# Mutating a nanobody against a ModE-family protein

The target is a putative ModE-family transcriptional regulator from Chromatiales.

Target sequence: MPKKSRLDRLPGDAYSEQIHARFWLIGTDQKGYLGVGKVRLMELIDELGSISQAAKTLGMSYKRAWSLIEEVNKIGSQPYVTKEVGGAGGGHATLTEAGRKAIGHYRELETEFRQFIAQRTATINL

Starting nanobody, numbered sequentially rather than by an antibody scheme: QVQLQESGGGLVQPGGSLRLSCAASGTISRLRWAGWYRQAPGKERELVASIYGKSYIKYAESVEGRFTISRDNVKNTLYLQMNSLKPEDTAMYYCRDYIGESWGQGTQVTVSS

Structure prediction before any mutation:
Amino acid sequence: MPKKSRLDRLPGDAYSEQIHARFWLIGTDQKGYLGVGKVRLMELIDELGSISQAAKTLGMSYKRAWSLIEEVNKIGSQPYVTKEVGGAGGGHATLTEAGRKAIGHYRELETEFRQFIAQRTATINL
Amino acid sequence: QVQLQESGGGLVQPGGSLRLSCAASGTISRLRWAGWYRQAPGKERELVASIYGKSYIKYAESVEGRFTISRDNVKNTLYLQMNSLKPEDTAMYYCRDYIGESWGQGTQVTVSS
């Protein structure tokens, strides 16, 4: 990935040359939220089966990754990530069906959001 | 950047079958979080089927029981088997890789007698 410039540090992800935005899904009881950072961590856990390897891939500490998992497990009525007994430390982990559905909802909404933003960018004259 | 190429569309009679393929090149995601969308003239692009990670599959209600999504991780290819095709299934079909945030160019499916 290329390094970010000063313009790349504007709030939110770039959706067009003229629009940056950020969104997240909030649980019904407002106990937690699901944004792109947590989604990427969960996607890597699904692929790698390992919290420590997912954290390493994202350049974050294992402790930080674990904290994010505790947060995502409070969003809905069921946990999104479970650990399996398999060894010392980082162990094995997997997504629950609820976790996969939540990520799917996020990615579907993100797709619709990008389509909307593309339409609106065509009408922006700054 | 992930580049996606759909194929397998065509003209088919009602009740017929088609199998769409979507090959991904240069991909980081290998289509683990991916799906098929379709767009008929004058309508919004809509989700048809998706695969969410290792094992979760979702279908639009209108195609459930008739269409099957699958993925070949070795070939880095997403498939849509379409059986019992109806005129309402006529549309341009697009492959979506959610991680790479990319679309293919689409493949036309036309169901007509």
């Amino acid at each position: 990935m290329p390094k970010k410039s000063r313009l790349d540090r504007l709030p939110g992800d770039a959706y067009s040359e003229q629009i940056h935005a950020r969104f997240w899904l909030i649980g019904t009881d407002q106990k937690g939220y699901l944004g792109v950072g947590k989604v990427r961590l969960m996607e890597l856990i699904d692929e790698l089966g390992s919290i420590s390897q997912a954290a390493k891939t994202l350049g974050m500490s294992y402790k930080r990754a674990w904290s994010l998992i505790e947060e995502v497990n409070k969003i809905g009525s069921q946990p999104y990530v479970t650990k399996e007994v398999g060894g010392a430390g980082g162990g094995h982990a997997t997504l629950t069906e609820a976790g996969r559905k939540a990520i799917g909802h996020y990615r579907e909404l993100e797709t619709e959001f990008r389509q909307f933003i593309a339409q609106r960018t065509a009408t922006i004259n700054l | 950047q992930v580049q996606l190429q759909e194929s397998g569309g065509g003209l088919v009679q009602p009740g017929g079958s088609l199998r769409l393929s979507c090959a991904a090149s240069g991909t980081i995601s290998r289509l683990r979080w991916a799906g098929w969308y379709r767009q008929a003239p004058g309508k919004e692009r809509e989700l048809v089927a998706s695969i969410y990670g290792k094992s979760y599959i979702k279908y639009a209600e209108s195609v459930e029981g008739r269409f099957t999504i699958s993925r070949d991780n070795v070939k880095n290819t997403l498939y849509l088997q379409m059986n019992s095709l109806k005129p309402e299934d006529t549309a341009m079909y697009y492959c979506r890789d959610y991680i790479g945030e990319s679309w293919g160019q689409g493949t036309q499916v036309t169901v007509s007698s």

All structures and binding outcomes here are computed, not measured.

## Variant 1

Y56N with Y98D is predicted to be severely damaging. In the starting design, Y56 in CDR2 lies against target E97, R100 and K101, while Y98 in CDR3 rests on target R107. The variant cannot be docked reliably, perhaps because short polar side chains cannot cover long arginines and lysines as rings do.

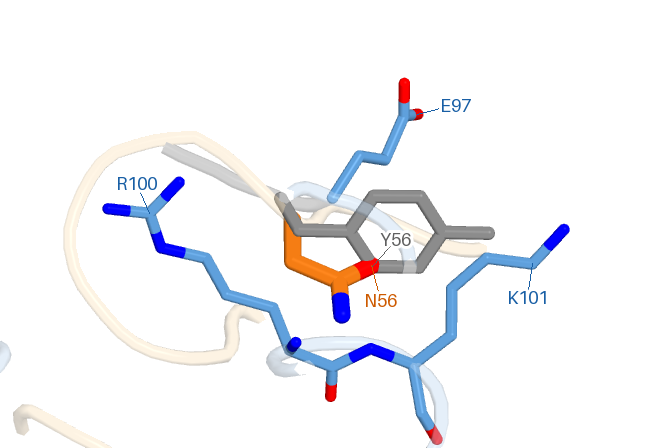
Y56N overlaid on the earlier pose near target E97, R100 and K101, with the old side chain gray, the new one orange and target residues blue. Each close-up shows one of several predicted models, with close polar atoms joined by dashes; some don't hold up in repeat predictions, and the text doesn't count them.

## Variant 2

Combining G53E and R96I is predicted to weaken binding sharply. G53 in CDR2 only grazes target D46, and R96 in CDR3 sits near the similarly charged target R114. Isoleucine should relieve that repulsion, but glutamate may introduce another beside D46. No dependable pose emerges to settle it.

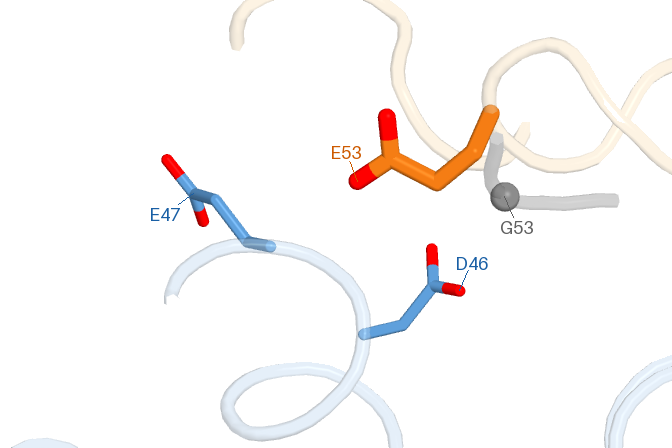
G53E overlaid on the earlier pose, beside target D46 and E47.

## Variant 3

R30E plus G53V is also predicted to be very damaging. R30 in CDR1 forms a salt bridge with target E47, which charge reversal would turn into repulsion. Valine may also crowd the loop at binder position 53, though the placement is too uncertain to tell.

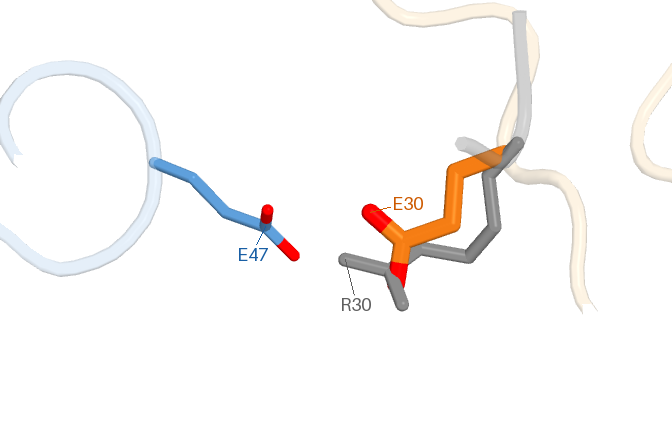
R30E overlaid on the earlier pose, next to target E47.

## Variant 4

Together, W33H and K58N are predicted to weaken binding greatly, leaving no convincing pose. W33 in CDR1 spreads across target E43, D46, L95, R100 and I103, and K58 in CDR2 forms a salt bridge with target E108. Histidine offers less nonpolar surface and asparagine has no charge, so either could be responsible.

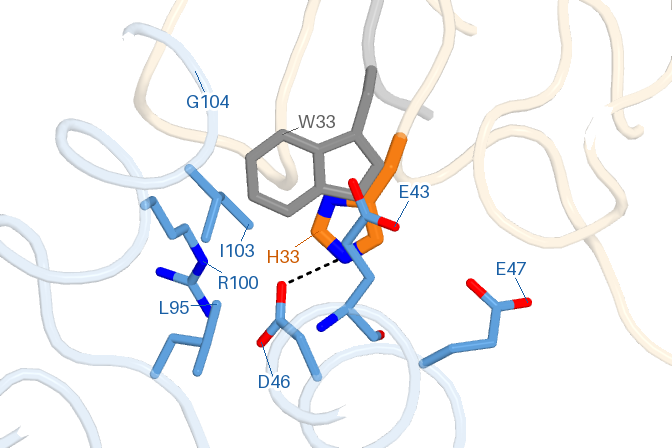
W33H among target E43, D46, L95, R100 and I103.

## Variant 5

The pair R30Y and W33R is predicted to be highly damaging. It removes the charge facing target E47 and the broad ring against target L95 and I103. Arginine might seem suited to the nearby acids, yet the complex is poorly defined, possibly because this patch also needs nonpolar cover.

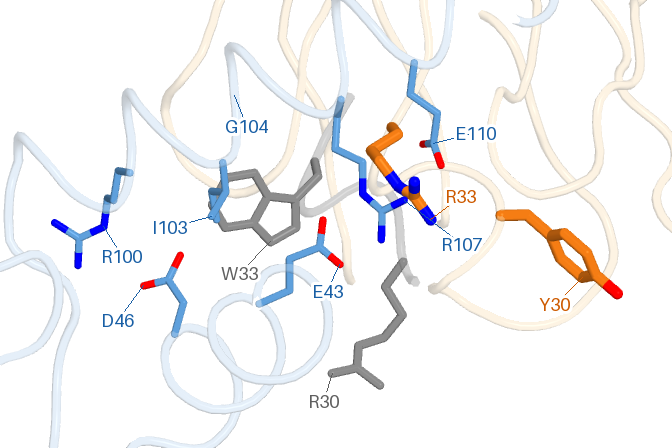
W33R and R30Y, with target E43, D46, R100, I103 and R107.

## Variant 6

W33F with E101Y is predicted to be advantageous, and this becomes the best design so far. F33 keeps target E43, D46 and I103 while letting go of L95 and R100. In CDR3, E101 had a salt bridge to target R114 but sat close to target E110. Y101 instead hydrogen-bonds to target R107 and E110 and lies against E110 and R114. A neutral ring plausibly suits these mixed charges, although neither mutation is tested alone.

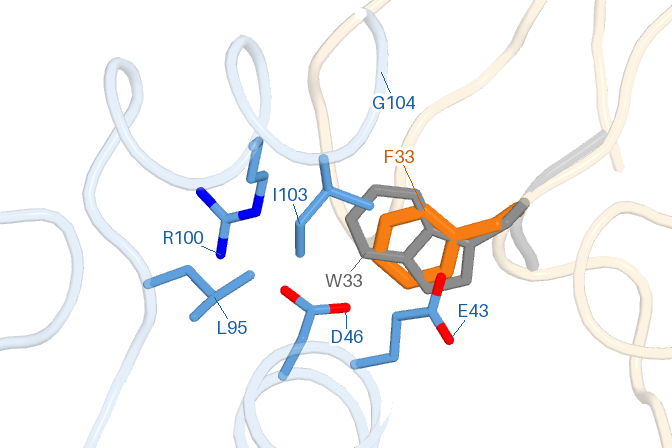
W33F beside target E43, D46, L95, R100 and I103.

## Variant 7

Introducing F33L and K58Y is predicted to weaken binding drastically, with no trustworthy pose. Leucine is nonpolar but lacks the flat face that F33 presents to target E43, D46 and I103. Tyrosine cannot replace the salt bridge from K58 to target E108, and the two effects cannot be separated.

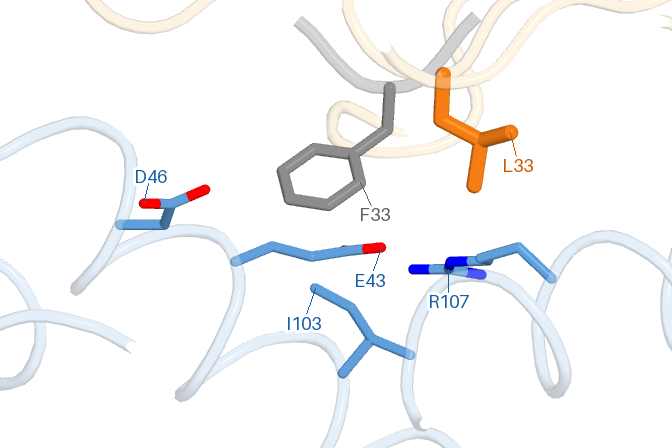
F33L near target E43, D46, I103 and R107.

## Variant 8

R32S and F33R are jointly predicted to be severely damaging. R32 in CDR1 pairs with target D46 and leans on E47, a reach that serine lacks. As in variant 5, arginine displaces an aromatic ring at binder position 33, and again no clear binding mode appears.

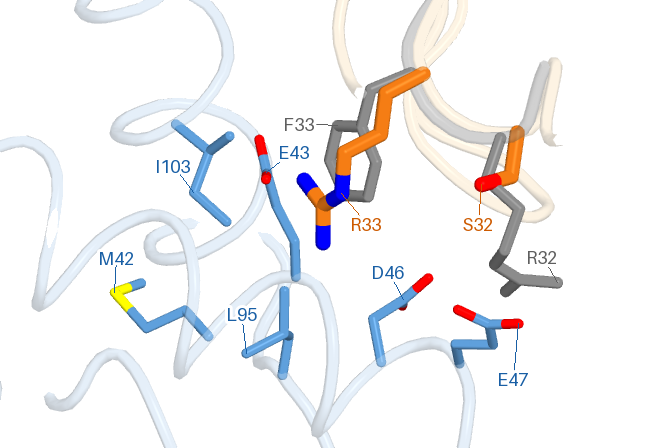
F33R and R32S overlaid on the earlier pose, near target E43, D46, E47 and I103.

## Variant 9

Y56P with Y101G is predicted to weaken binding heavily. One lost tyrosine covered target R100 and K101, and the other engaged target R107, E110 and R114. Proline and glycine may also disturb their loops, but with the docking unresolved this remains an inference.

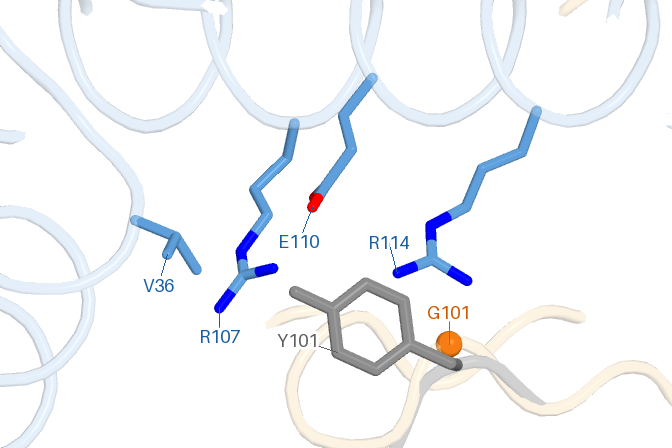
Y101G overlaid on the earlier pose, near target R107, E110 and R114.

## Variant 10

R96H plus I99R is predicted to strengthen binding, and both are carried forward. H96 keeps the hydrogen bond that R96 now makes to target T111, probably with less positive charge. In CDR3, I99 simply rested on target E43, whereas R99 keeps that contact and adds salt bridges to E43 and E47. This charge match is a likely contributor. Meanwhile, the binder's Y101 gives up its hydrogen bonds and its contact with target E110, and settles against T111.

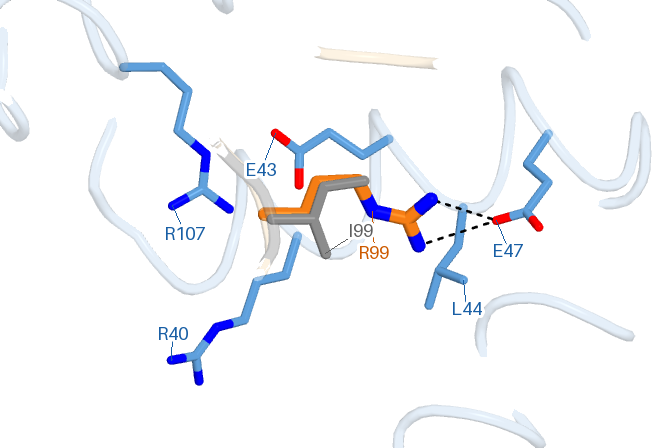
I99R with target R40, E43, L44, E47 and R107.

## Variant 11

Making Y98L and Y101H is predicted to be damaging. L98 still touches target R107. H101 keeps target R114 and exchanges T111 for packing and a hydrogen bond with E110, while the binder's F33 loses target D46. The smaller side chains may fill the interface less well, despite the added hydrogen bond.

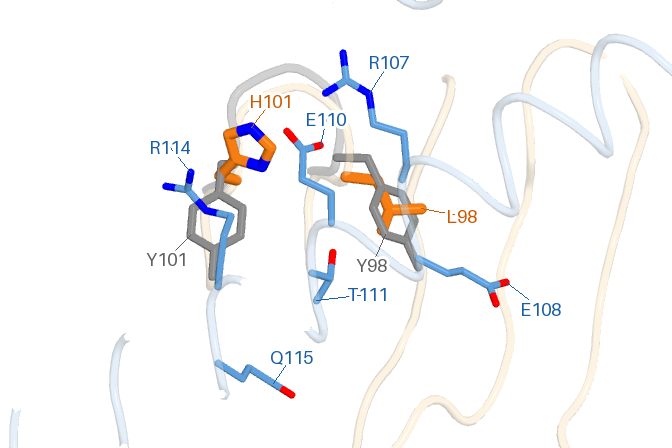
Y101H and Y98L, with target R107, E110, T111 and R114.

## Variant 12

K54S with Y56R is predicted to weaken binding substantially, and the nanobody finds no reliable placement. K54 in CDR2 only brushes target D46 and R100, whereas Y56 lies on target E97, R100 and K101. An arginine there could be repelled by the two basic residues.

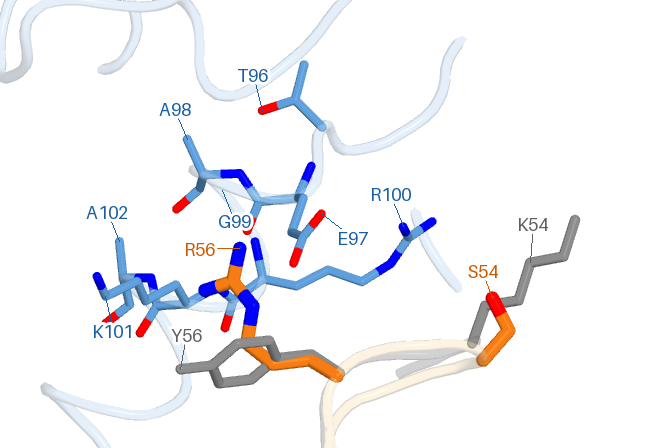
Y56R and K54S overlaid on the earlier pose, near target E97, R100 and K101.

## Variant 13

S55A and Y98S together are predicted to be very damaging. The faint contact between S55 in CDR2 and target R100 disappears, while S98 still reaches target R107. The binder's L47 loses target E108, and Y52 and H96 lose their hydrogen bonds to target E108 and T111. New contacts from Y52 and Y101 evidently do not compensate, so the Y98 ring may help hold its neighbours in place.

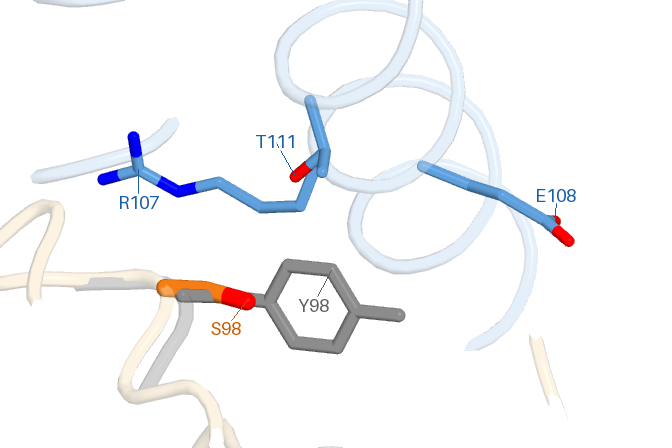
Y98S beside target R107, E108 and T111.

## Variant 14

Pairing R32W with Y52F is predicted to be advantageous, giving a new best design so far. W32 gives up the salt bridge to target D46 but hydrogen-bonds to that residue and still lies on E47. F52 in CDR2 stays against target G104 and E108, without tyrosine's hydrogen bond to E108. The binder's Y98 gains contact with E108 as L47 loses it. Better ring packing could offset the lost polar interactions, but the contacts do not clearly explain the gain.

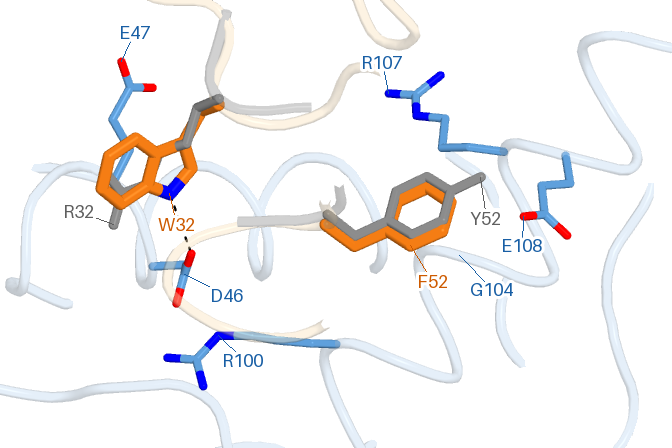
Y52F and R32W, with target D46, E47, G104 and E108.

## Variant 15

F52Y with Y98F is predicted to weaken binding markedly. The restored Y52 leaves target G104 and E108 for D46, R100 and I103, while the binder's F33 moves from target E43 and I103 to G104 and R107. F98 keeps target R107 and E108 and adds T111, but W32 loses its hydrogen bond to target D46. The nanobody appears to have shifted. Since Y52 sat on G104 in earlier designs, its hydroxyl alone is an unlikely explanation.

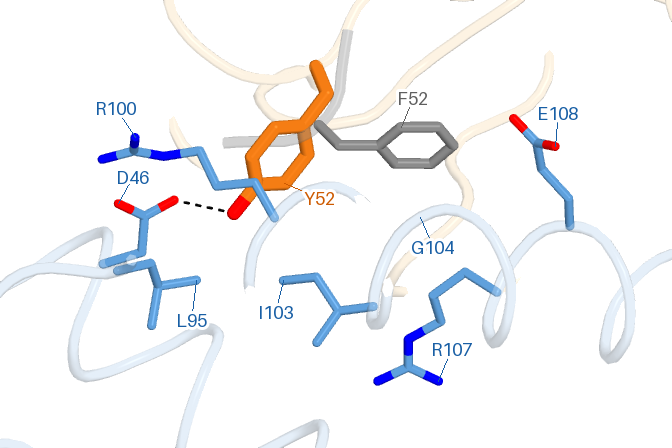
F52Y among target D46, R100, I103, G104 and E108.

## Variant 16

The double mutation S50G and H96G is predicted to be highly damaging. S50 in CDR2 only skims target E108, but H96 both touches and hydrogen-bonds to target T111. Neither glycine keeps a stable contact. The binder's Y98 loses target E108 and Y101 loses T111, despite regaining hydrogen bonds to R107 and E110. A gap at T111 or a looser backbone could account for the cost.

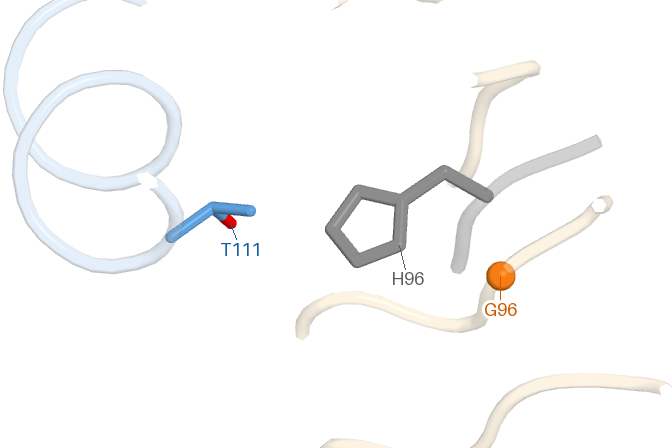
H96G next to target T111.

## Variant 17

F52M plus S55T is predicted to weaken binding severely. M52 abandons target G104 and E108 for R100 and I103, and T55 loses the hydrogen bond that S55 now makes to R100. The binder's F33 slides as in variant 15, and the K54 backbone releases target D46. Both variants suggest that holding binder position 52 over G104 matters.

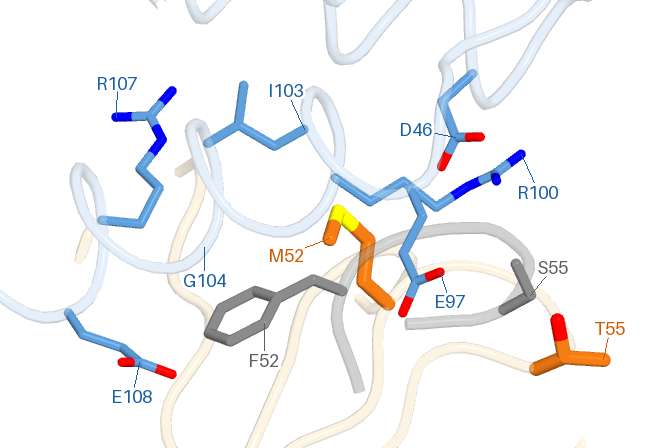
F52M and S55T, with target R100, I103, G104 and E108.

## Variant 18

K54Q with Y56M is predicted to be damaging. Q54 hardly reaches target D46, losing the backbone hydrogen bond made by K54. M56 still covers target R100 and K101, but the binder's S55 no longer hydrogen-bonds to R100. Methionine seems able to supply the packing, while the loop's polar contacts loosen.

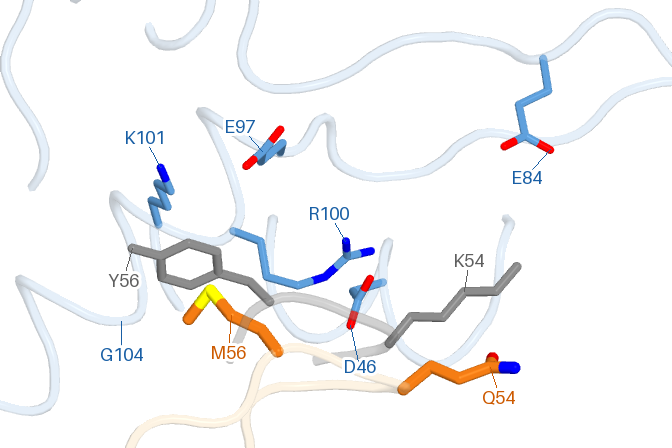
Y56M and K54Q, with target D46, R100 and K101.

## What the predictions favor

The best design overall is variant 14, carrying R32W, W33F, Y52F, R96H, I99R and E101Y. It is predicted to bind far more strongly than the starting nanobody, with a confidently modelled interface.

Final sequence: QVQLQESGGGLVQPGGSLRLSCAASGTISRLWFAGWYRQAPGKERELVASIFGKSYIKYAESVEGRFTISRDNVKNTLYLQMNSLKPEDTAMYYCHDYRGYSWGQGTQVTVSS

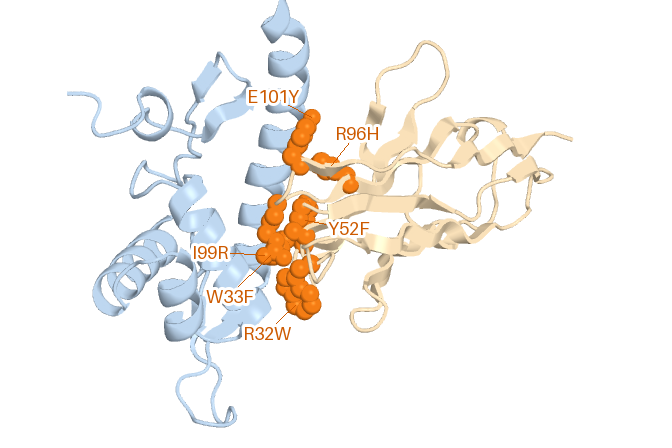
The final complex, with the target pale blue, the binder pale orange and the mutated side chains as orange spheres.

The predictions favor aromatic side chains across this helical surface. The binder's W32 and F33 cover the target patch of E43, D46, E47 and I103, and F52 sits over target G104 and E108. Y56, Y98 and Y101 lie along target R100 and K101, R107 and E108, and T111 and R114, respectively. Target T111 also takes a hydrogen bond from H96 and packing from framework residues Y37 and W103.

Positive charge is favored where it meets an acid, with R99 at target E47 and K58 at target E108. K54 and S55 are worth keeping for their hydrogen bonds to target D46 and R100.

The models argue against trading the rings for small or flexible side chains, placing acids near target D46 and E47, or putting arginine at binder positions 33 or 56. Because every mutation comes with a partner, these preferences remain inferences about pairs.